How does a small helical protein hold on to a surface that is partly oily and partly charged? It has to cover nonpolar side chains without stranding nearby charges away from water or a partner. The target here is a DUF4135 domain-containing protein from Bifidobacterium catenulatum, whose site mixes phenylalanines and an isoleucine with acidic and basic residues. The binder is an 87-residue minibinder that approaches with its helices 2 and 3. All structures and outcomes here are computed, so every verdict on binding is a prediction from a model, not a measurement.

Target sequence: MSDERQLIAEGFVSALASEAVAADSMGGDPHNGGSRVLTVSYSNGDKVMYKPRDCGAYDFYHGFIRIINESKFQPFPLLSPKSLTKLDYGWVEYIPTAAHAVDLSSYEIQMGSVLAVCHALGSSDMHMDNIIVSVYGPVPIDLETIAQNRSLFL

Starting binder: SILKSEKELEELLEQAEKAKSESEKKELGDKIIEVLEEDLKDFIDEFEEAEENGEDVEKFYDEYEEMLDEILEILLRFYNHYRKARQ

In silico complex, binder last:
Amino acid sequence: MSDERQLIAEGFVSALASEAVAADSMGGDPHNGGSRVLTVSYSNGDKVMYKPRDCGAYDFYHGFIRIINESKFQPFPLLSPKSLTKLDYGWVEYIPTAAHAVDLSSYEIQMGSVLAVCHALGSSDMHMDNIIVSVYGPVPIDLETIAQNRSLFL
Amino acid sequence: SILKSEKELEELLEQAEKAKSESEKKELGDKIIEVLEEDLKDFIDEFEEAEENGEDVEKFYDEYEEMLDEILEILLRFYNHYRKARQ
């Protein structure tokens, strides 16, 4: 099954997405001989991110966040980007940034939860520069390193 | 362990370590998440029952924290098996 058909089937882009019309470099670190993170834009306005690296950490984080969002002890749902993880690369859900969240008080509670999760994962490098603001709450990005520190100690 | 399904989770993790295909690993990962969700739901149901009965529920906050640590550990172990197979 082609990547594009999988992206549609899993809801990364609409089935009405007609054609990719742009691929914008996000800058980023050229770890693999110049490979870059790209934001791919479609003619209908849909976007998805291409990462030329293993995206399994996104699957891990998404699974954890999905579980804790079912808890009554998590009063406001946390956001996590989905990934379509391939062997040497992956696609990651595009999350639009916002100047501020719609609800500031829920945002502050959500941020506390995100920081606590990142701390529990041993990710001392996780800080405000790695967390973007969306209209529905904070979203951690660049998750590729988040699980590695904990596995070193296990 | 706080997780009621610890034995089943250990078996699923063992199967994930031995799995040969991406499809099989994905299926096992989905199952692990389902089992963890069920265990969390059972925990929440116990909390709600204690609360309705007027019992002291303060212990559940410490137990919840421990349960989250265990869930995180299970998912990290699965992720590490998945990474080894892909690399």

Q: Trial 1 makes L36K in binder helix 2 and R86Y at the end of helix 3. How does this compare with the starting design?

A: The pair is predicted to be deleterious and is dropped. Originally L36 rests on target I67, while R86 lies against target L87 and hydrogen-bonds to the backbone of target K86. The variant cannot be placed reliably on the target, so its contacts are unknown and neither change can be singled out.

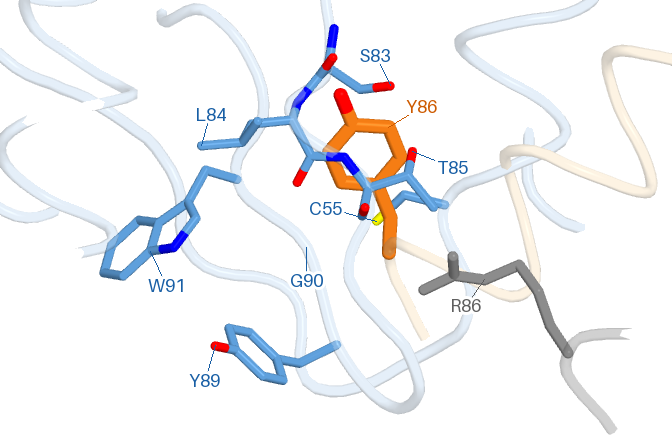
R86Y, with the variant laid onto the earlier pose near target T85, Y89 and W91; the old side chain is gray, the new one orange and the target's residues blue. Each close-up shows one of several predicted models, with close polar atoms joined by dashes; only those that persist from model to model count as bonds in the text.

Q: Trial 2 shortens an acid in helix 2 with E48D. What follows?

A: This is a predicted gain, and it becomes the best design so far. Both acids form a salt bridge with K72 in a target loop. The less flexible aspartate may pay less to hold that pairing, though the contacts alone do not explain the difference.

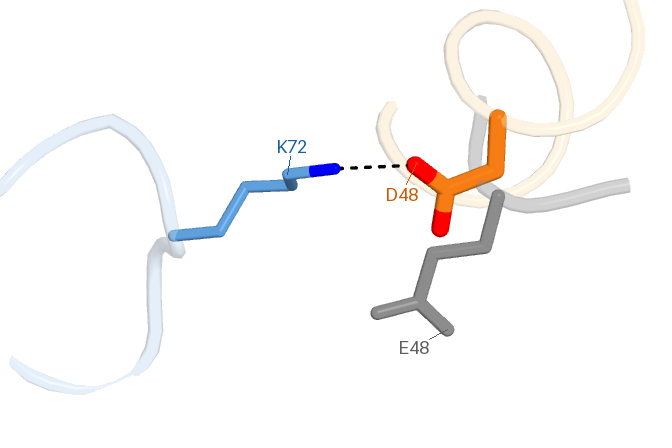
E48D beside target K72.

Q: Trial 3 combines I44D in helix 2 with L72M in helix 3. What is the effect?

A: Together they are predicted to improve binding, and both are kept. I44 lay against target K72 and F73, whereas D44 hydrogen-bonds to target S71 and the backbone of target K72, plausibly suiting this polar loop. Binder Y64 gives up its own bond to that serine. M72 touches the same nonpolar target residues as the leucine: F60, F64, A120 and L121. Either change could be responsible.

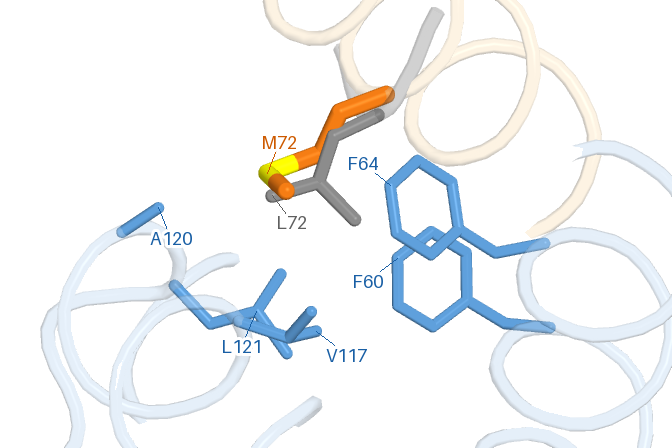
L72M among target F60, F64, V117, A120 and L121.

Q: Trial 4 tries L75I and R86H, both in helix 3. How do they fare?

A: They bring a large predicted loss and are discarded. I75 still meets target F60 and F64, but branches closer to the backbone than leucine. H86 keeps a contact with target L87 while losing the arginine's salt bridge to target D54 and its hydrogen bonds to the target backbone. Altered shape, lost polar contacts or both may account for the result.

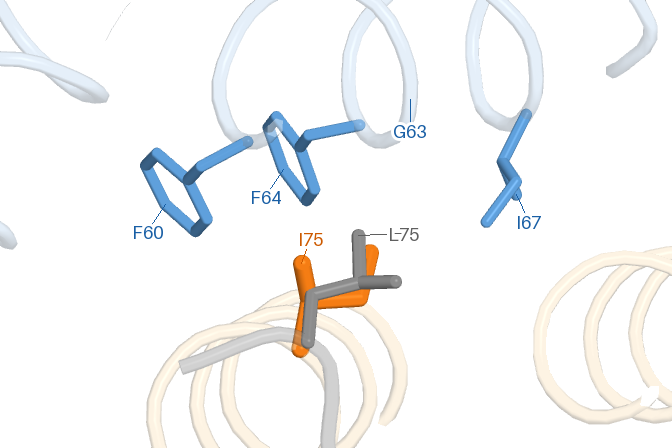
L75I with target F60, G63, F64 and I67.

Q: Trial 5 lengthens a helix 2 acid with D44E. Does it matter?

A: The change is predicted to be neutral, so D44 stays. Glutamate preserves the hydrogen bonds to target S71 and the K72 backbone, and also reaches target F73. The loop apparently accommodates either acid.

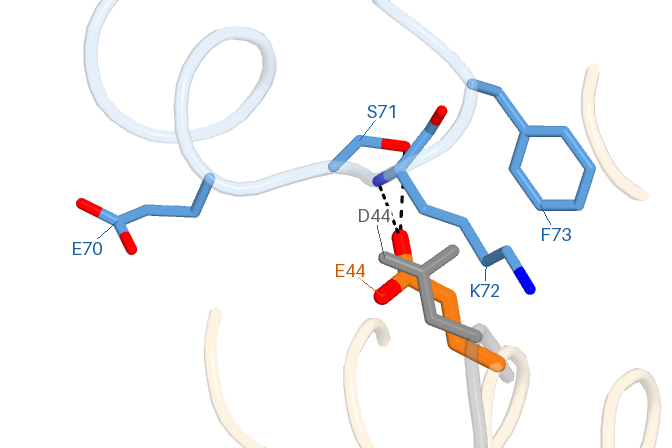
D44E along target E70, S71, K72 and F73.

Q: Trial 6 makes L75V alone. What does the smaller side chain do?

A: It is predicted to impair binding severely, and leucine is retained. Leucine spans target F60 and F64, but valine reaches only F60, and binder R83 also loses its salt bridge to target D54. Taken with trial 4, this suggests that being hydrophobic is not enough here: leucine's reach and shape seem to count.

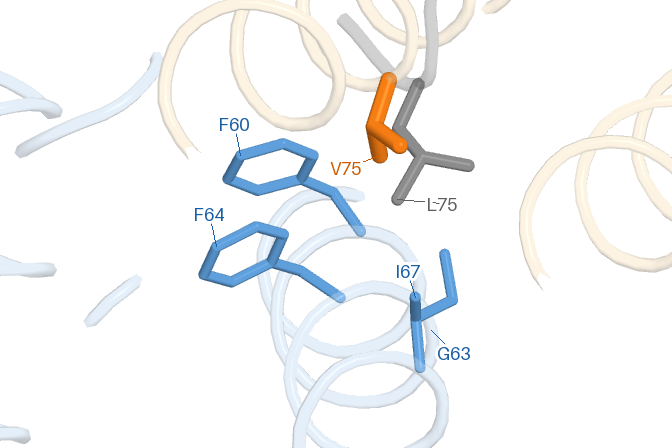
L75V facing target F60, G63, F64 and I67.

Q: Trial 7 trims a leucine in helix 2 with L40A. What happens?

A: The prediction is neutral, and the best design so far stands. L40 sits against target I67 and S71, while alanine only grazes I67. Unlike the packing at binder position 75, this contact seems to contribute little.

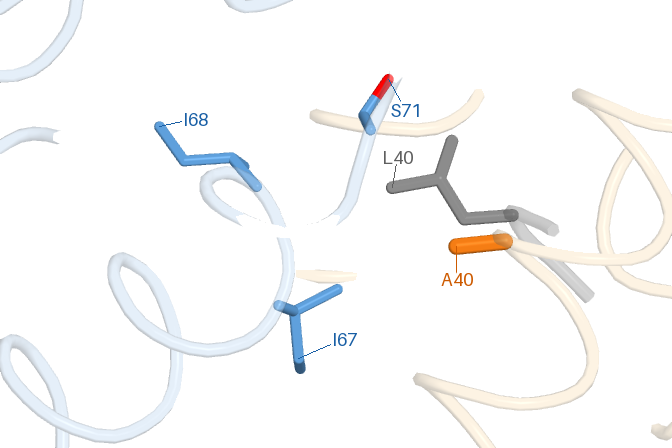
L40A near target I67, I68 and S71.

Q: Trial 8 pairs L40H with E73D in helix 3. What is the result?

A: This is a predicted loss, and neither is kept. H40 still touches target I67 and S71, but binder I33 and E37 come away from I67, and D44 loses its hydrogen bond to S71. Binder E73 only brushed target L154, and D73 has no lasting contact. The polar ring may unsettle its neighbors, although aspartate's poorer helix-forming tendency could also contribute.

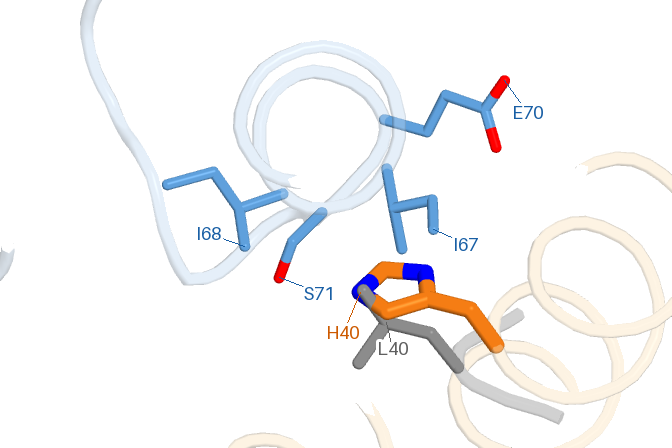
L40H with target I67, I68, E70 and S71.

Q: Trial 9 removes an aromatic ring from helix 2 with F47V. How does binding respond?

A: It is predicted to stay about level, so F47 remains. Valine still contacts target K72 and F73, suggesting that the ring is dispensable. Binder E51 gains a salt bridge to that lysine while D44 loses its bond to target S71, and these may offset each other.

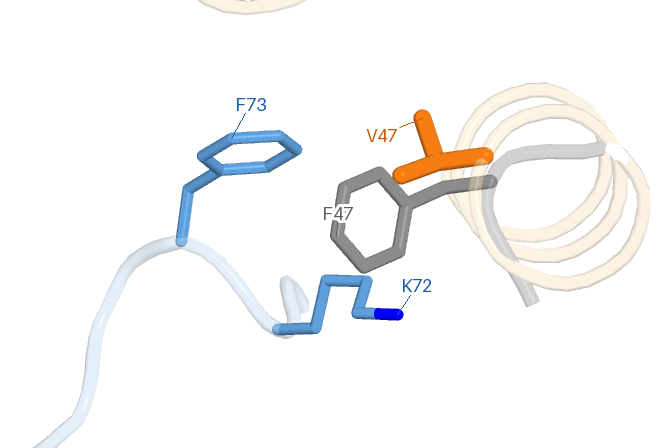
F47V against target K72 and F73.

Q: Trial 10 reverses a helix 2 charge with E37K and adds I71M in helix 3. What is the verdict?

A: The combination is predicted to be neutral and is not adopted. E37 pairs with target R66. K37 pairs with target E70 instead, but sits near the like charge of R66, so either sign has both a partner and a rival here. M71 keeps the isoleucine's contact with target I67 and loses the one with F64.

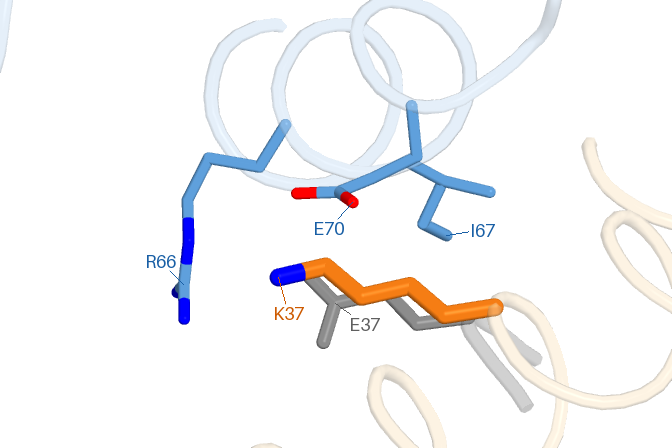
E37K near target R66, I67 and E70.

Q: Trial 11 introduces larger side chains with F43W in helix 2 and L75Y. How does this compare?

A: The pair is predicted to be strongly deleterious and is set aside. W43 rests on target F73 as the phenylalanine did. Y75 keeps target F60 and F64 and adds G63, while binder R86 loses its hold on target K86 and L87. A bulky ring may shift helix 3, which would fit the other results at position 75, but W43 cannot be excluded.

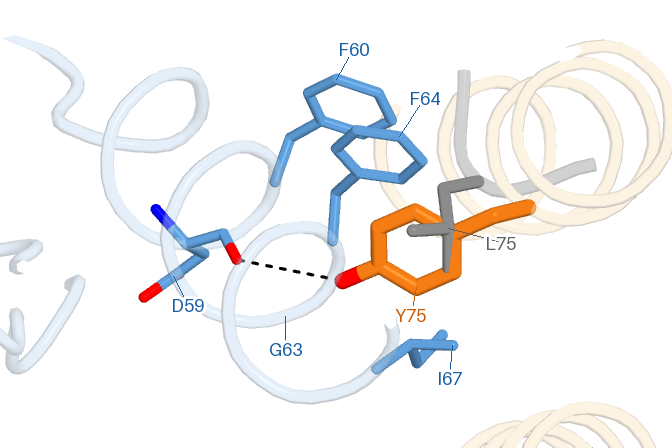
L75Y beside target D59, F60, G63, F64 and I67.

Q: Trial 12 replaces two helix 2 glutamates through E22L and E37I. What comes of it?

A: This is predicted to be beneficial, and both join the best design so far. I37 gives up the salt bridge to target R66 and lies against target I67 and E70, while binder K41 gains a salt bridge to E70. A nonpolar side chain may suit this spot because neither target charge repels it. Position 22 makes no steady target contact before or after, though an indirect effect remains possible.

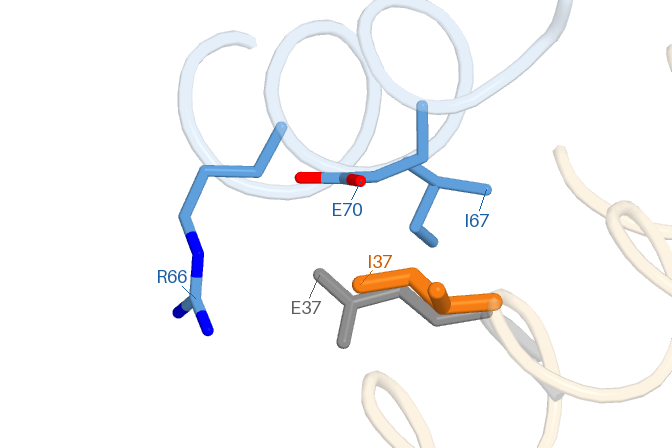
E37I with target R66, I67 and E70.

Q: Trial 13 makes I33W and L40D, both in helix 2. What do they do?

A: They give a large predicted loss and are not kept. W33 adds target G63 to the isoleucine's contact with I67, and D40 touches I67 but no longer S71. Binder L36 and I37 both lose target I67. The indole may wedge the helices apart, or the acid may be costly against a nonpolar surface; the trial cannot separate these.

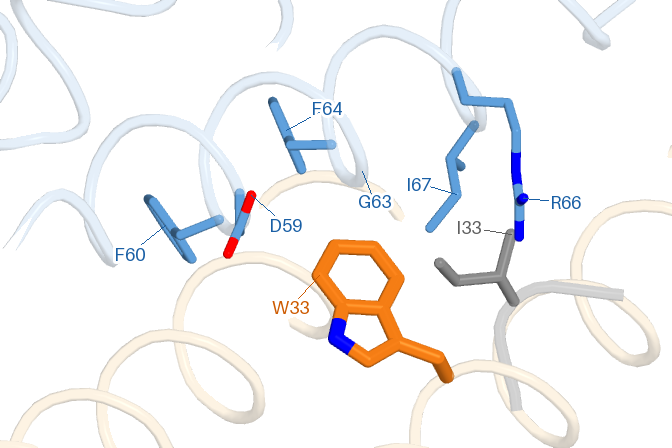
I33W near target F60, G63, F64, R66 and I67.

Q: Trial 14 combines D44K with R83F in helix 3. What is the outcome?

A: Binding is predicted to be impaired, so both are dropped. K44 loses the aspartate's hydrogen bonds and brings a positive charge alongside target K72. F83 moves onto target G56 and D59, forfeiting the arginine's salt bridge to target D54. Binder K41 also parts from target E70. Poorer charge matching at either changed position is a plausible cause.

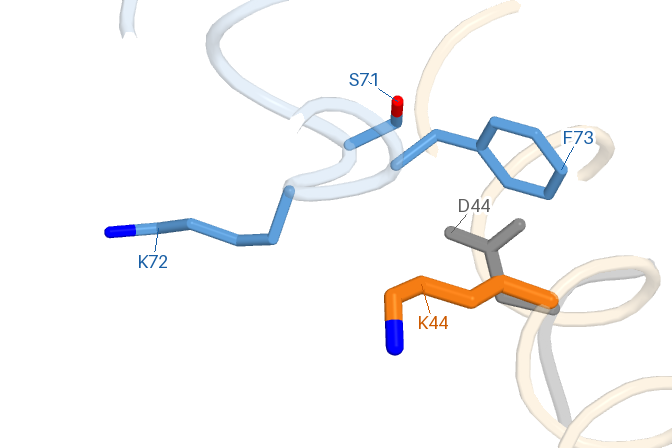
D44K by target S71, K72 and F73, with the old binder laid onto the new pose.

Q: Trial 15 tries F43Y along with L76M in helix 3. Where does that leave the design?

A: The predicted effect is neutral, and neither is adopted. Y43 still meets target F73, and M76 covers target F60 and L152 as leucine did. Both seem similar enough to the originals to do the same job.

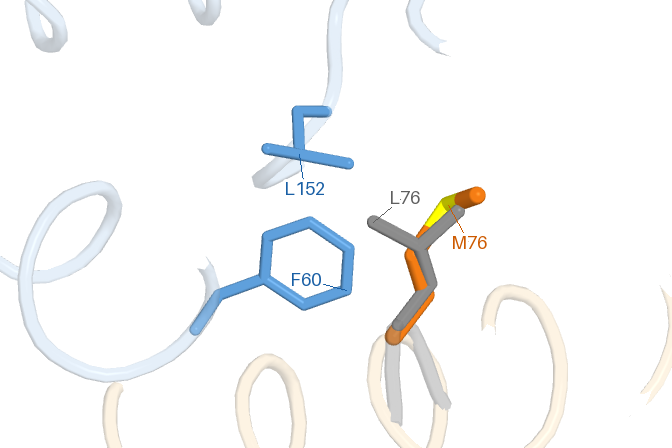
L76M against target F60 and L152.

Q: Trial 16 makes L40V. How does it fare?

A: It is predicted to be neutral, and L40 stays. Valine keeps the contact with target S71 and lets go of I67. As with alanine, a smaller nonpolar residue appears adequate here.

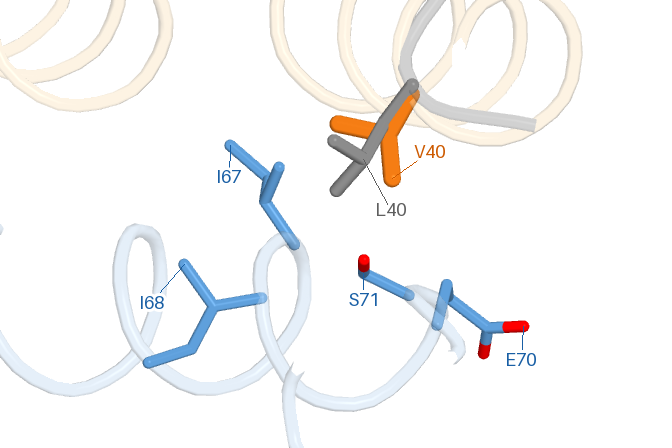
L40V near target I67, I68, E70 and S71.

The best design overall comes from trial 12 and carries E22L, E37I, I44D, E48D and L72M. It is predicted to bind far better than the starting design, with a confidently modelled interface.

Final binder: SILKSEKELEELLEQAEKAKSLSEKKELGDKIIEVLIEDLKDFDDEFDEAEENGEDVEKFYDEYEEMLDEIMEILLRFYNHYRKARQ

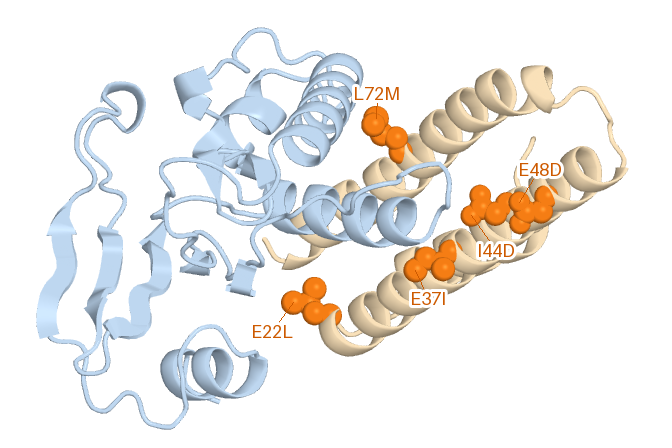
The whole final complex, with the target pale blue, the binder pale orange and the side chains that differ from the start as orange spheres.

The predictions favor a closely fitted nonpolar center over target F60, F64 and I67, supplied by binder I71, M72, L75 and L76. Position 75 looks the most demanding, since every variant replacing its leucine is a large predicted loss, although only valine is tested alone. On helix 2, they favor aliphatic residues at 33, 36 and 37 against target I67. Position 40 tolerates smaller nonpolar residues, and 47 can do without its ring.

Around that center, the favored design matches polar partners: an acid at binder 44 and aspartate at 48 for the target's S71 and K72, K41 for target E70, and R83 and R86 for target D54. On evidence from paired changes, the predictions advise against great bulk at 33, lysine at 36 or 44, histidine or aspartate at 40, and removing either of those arginines.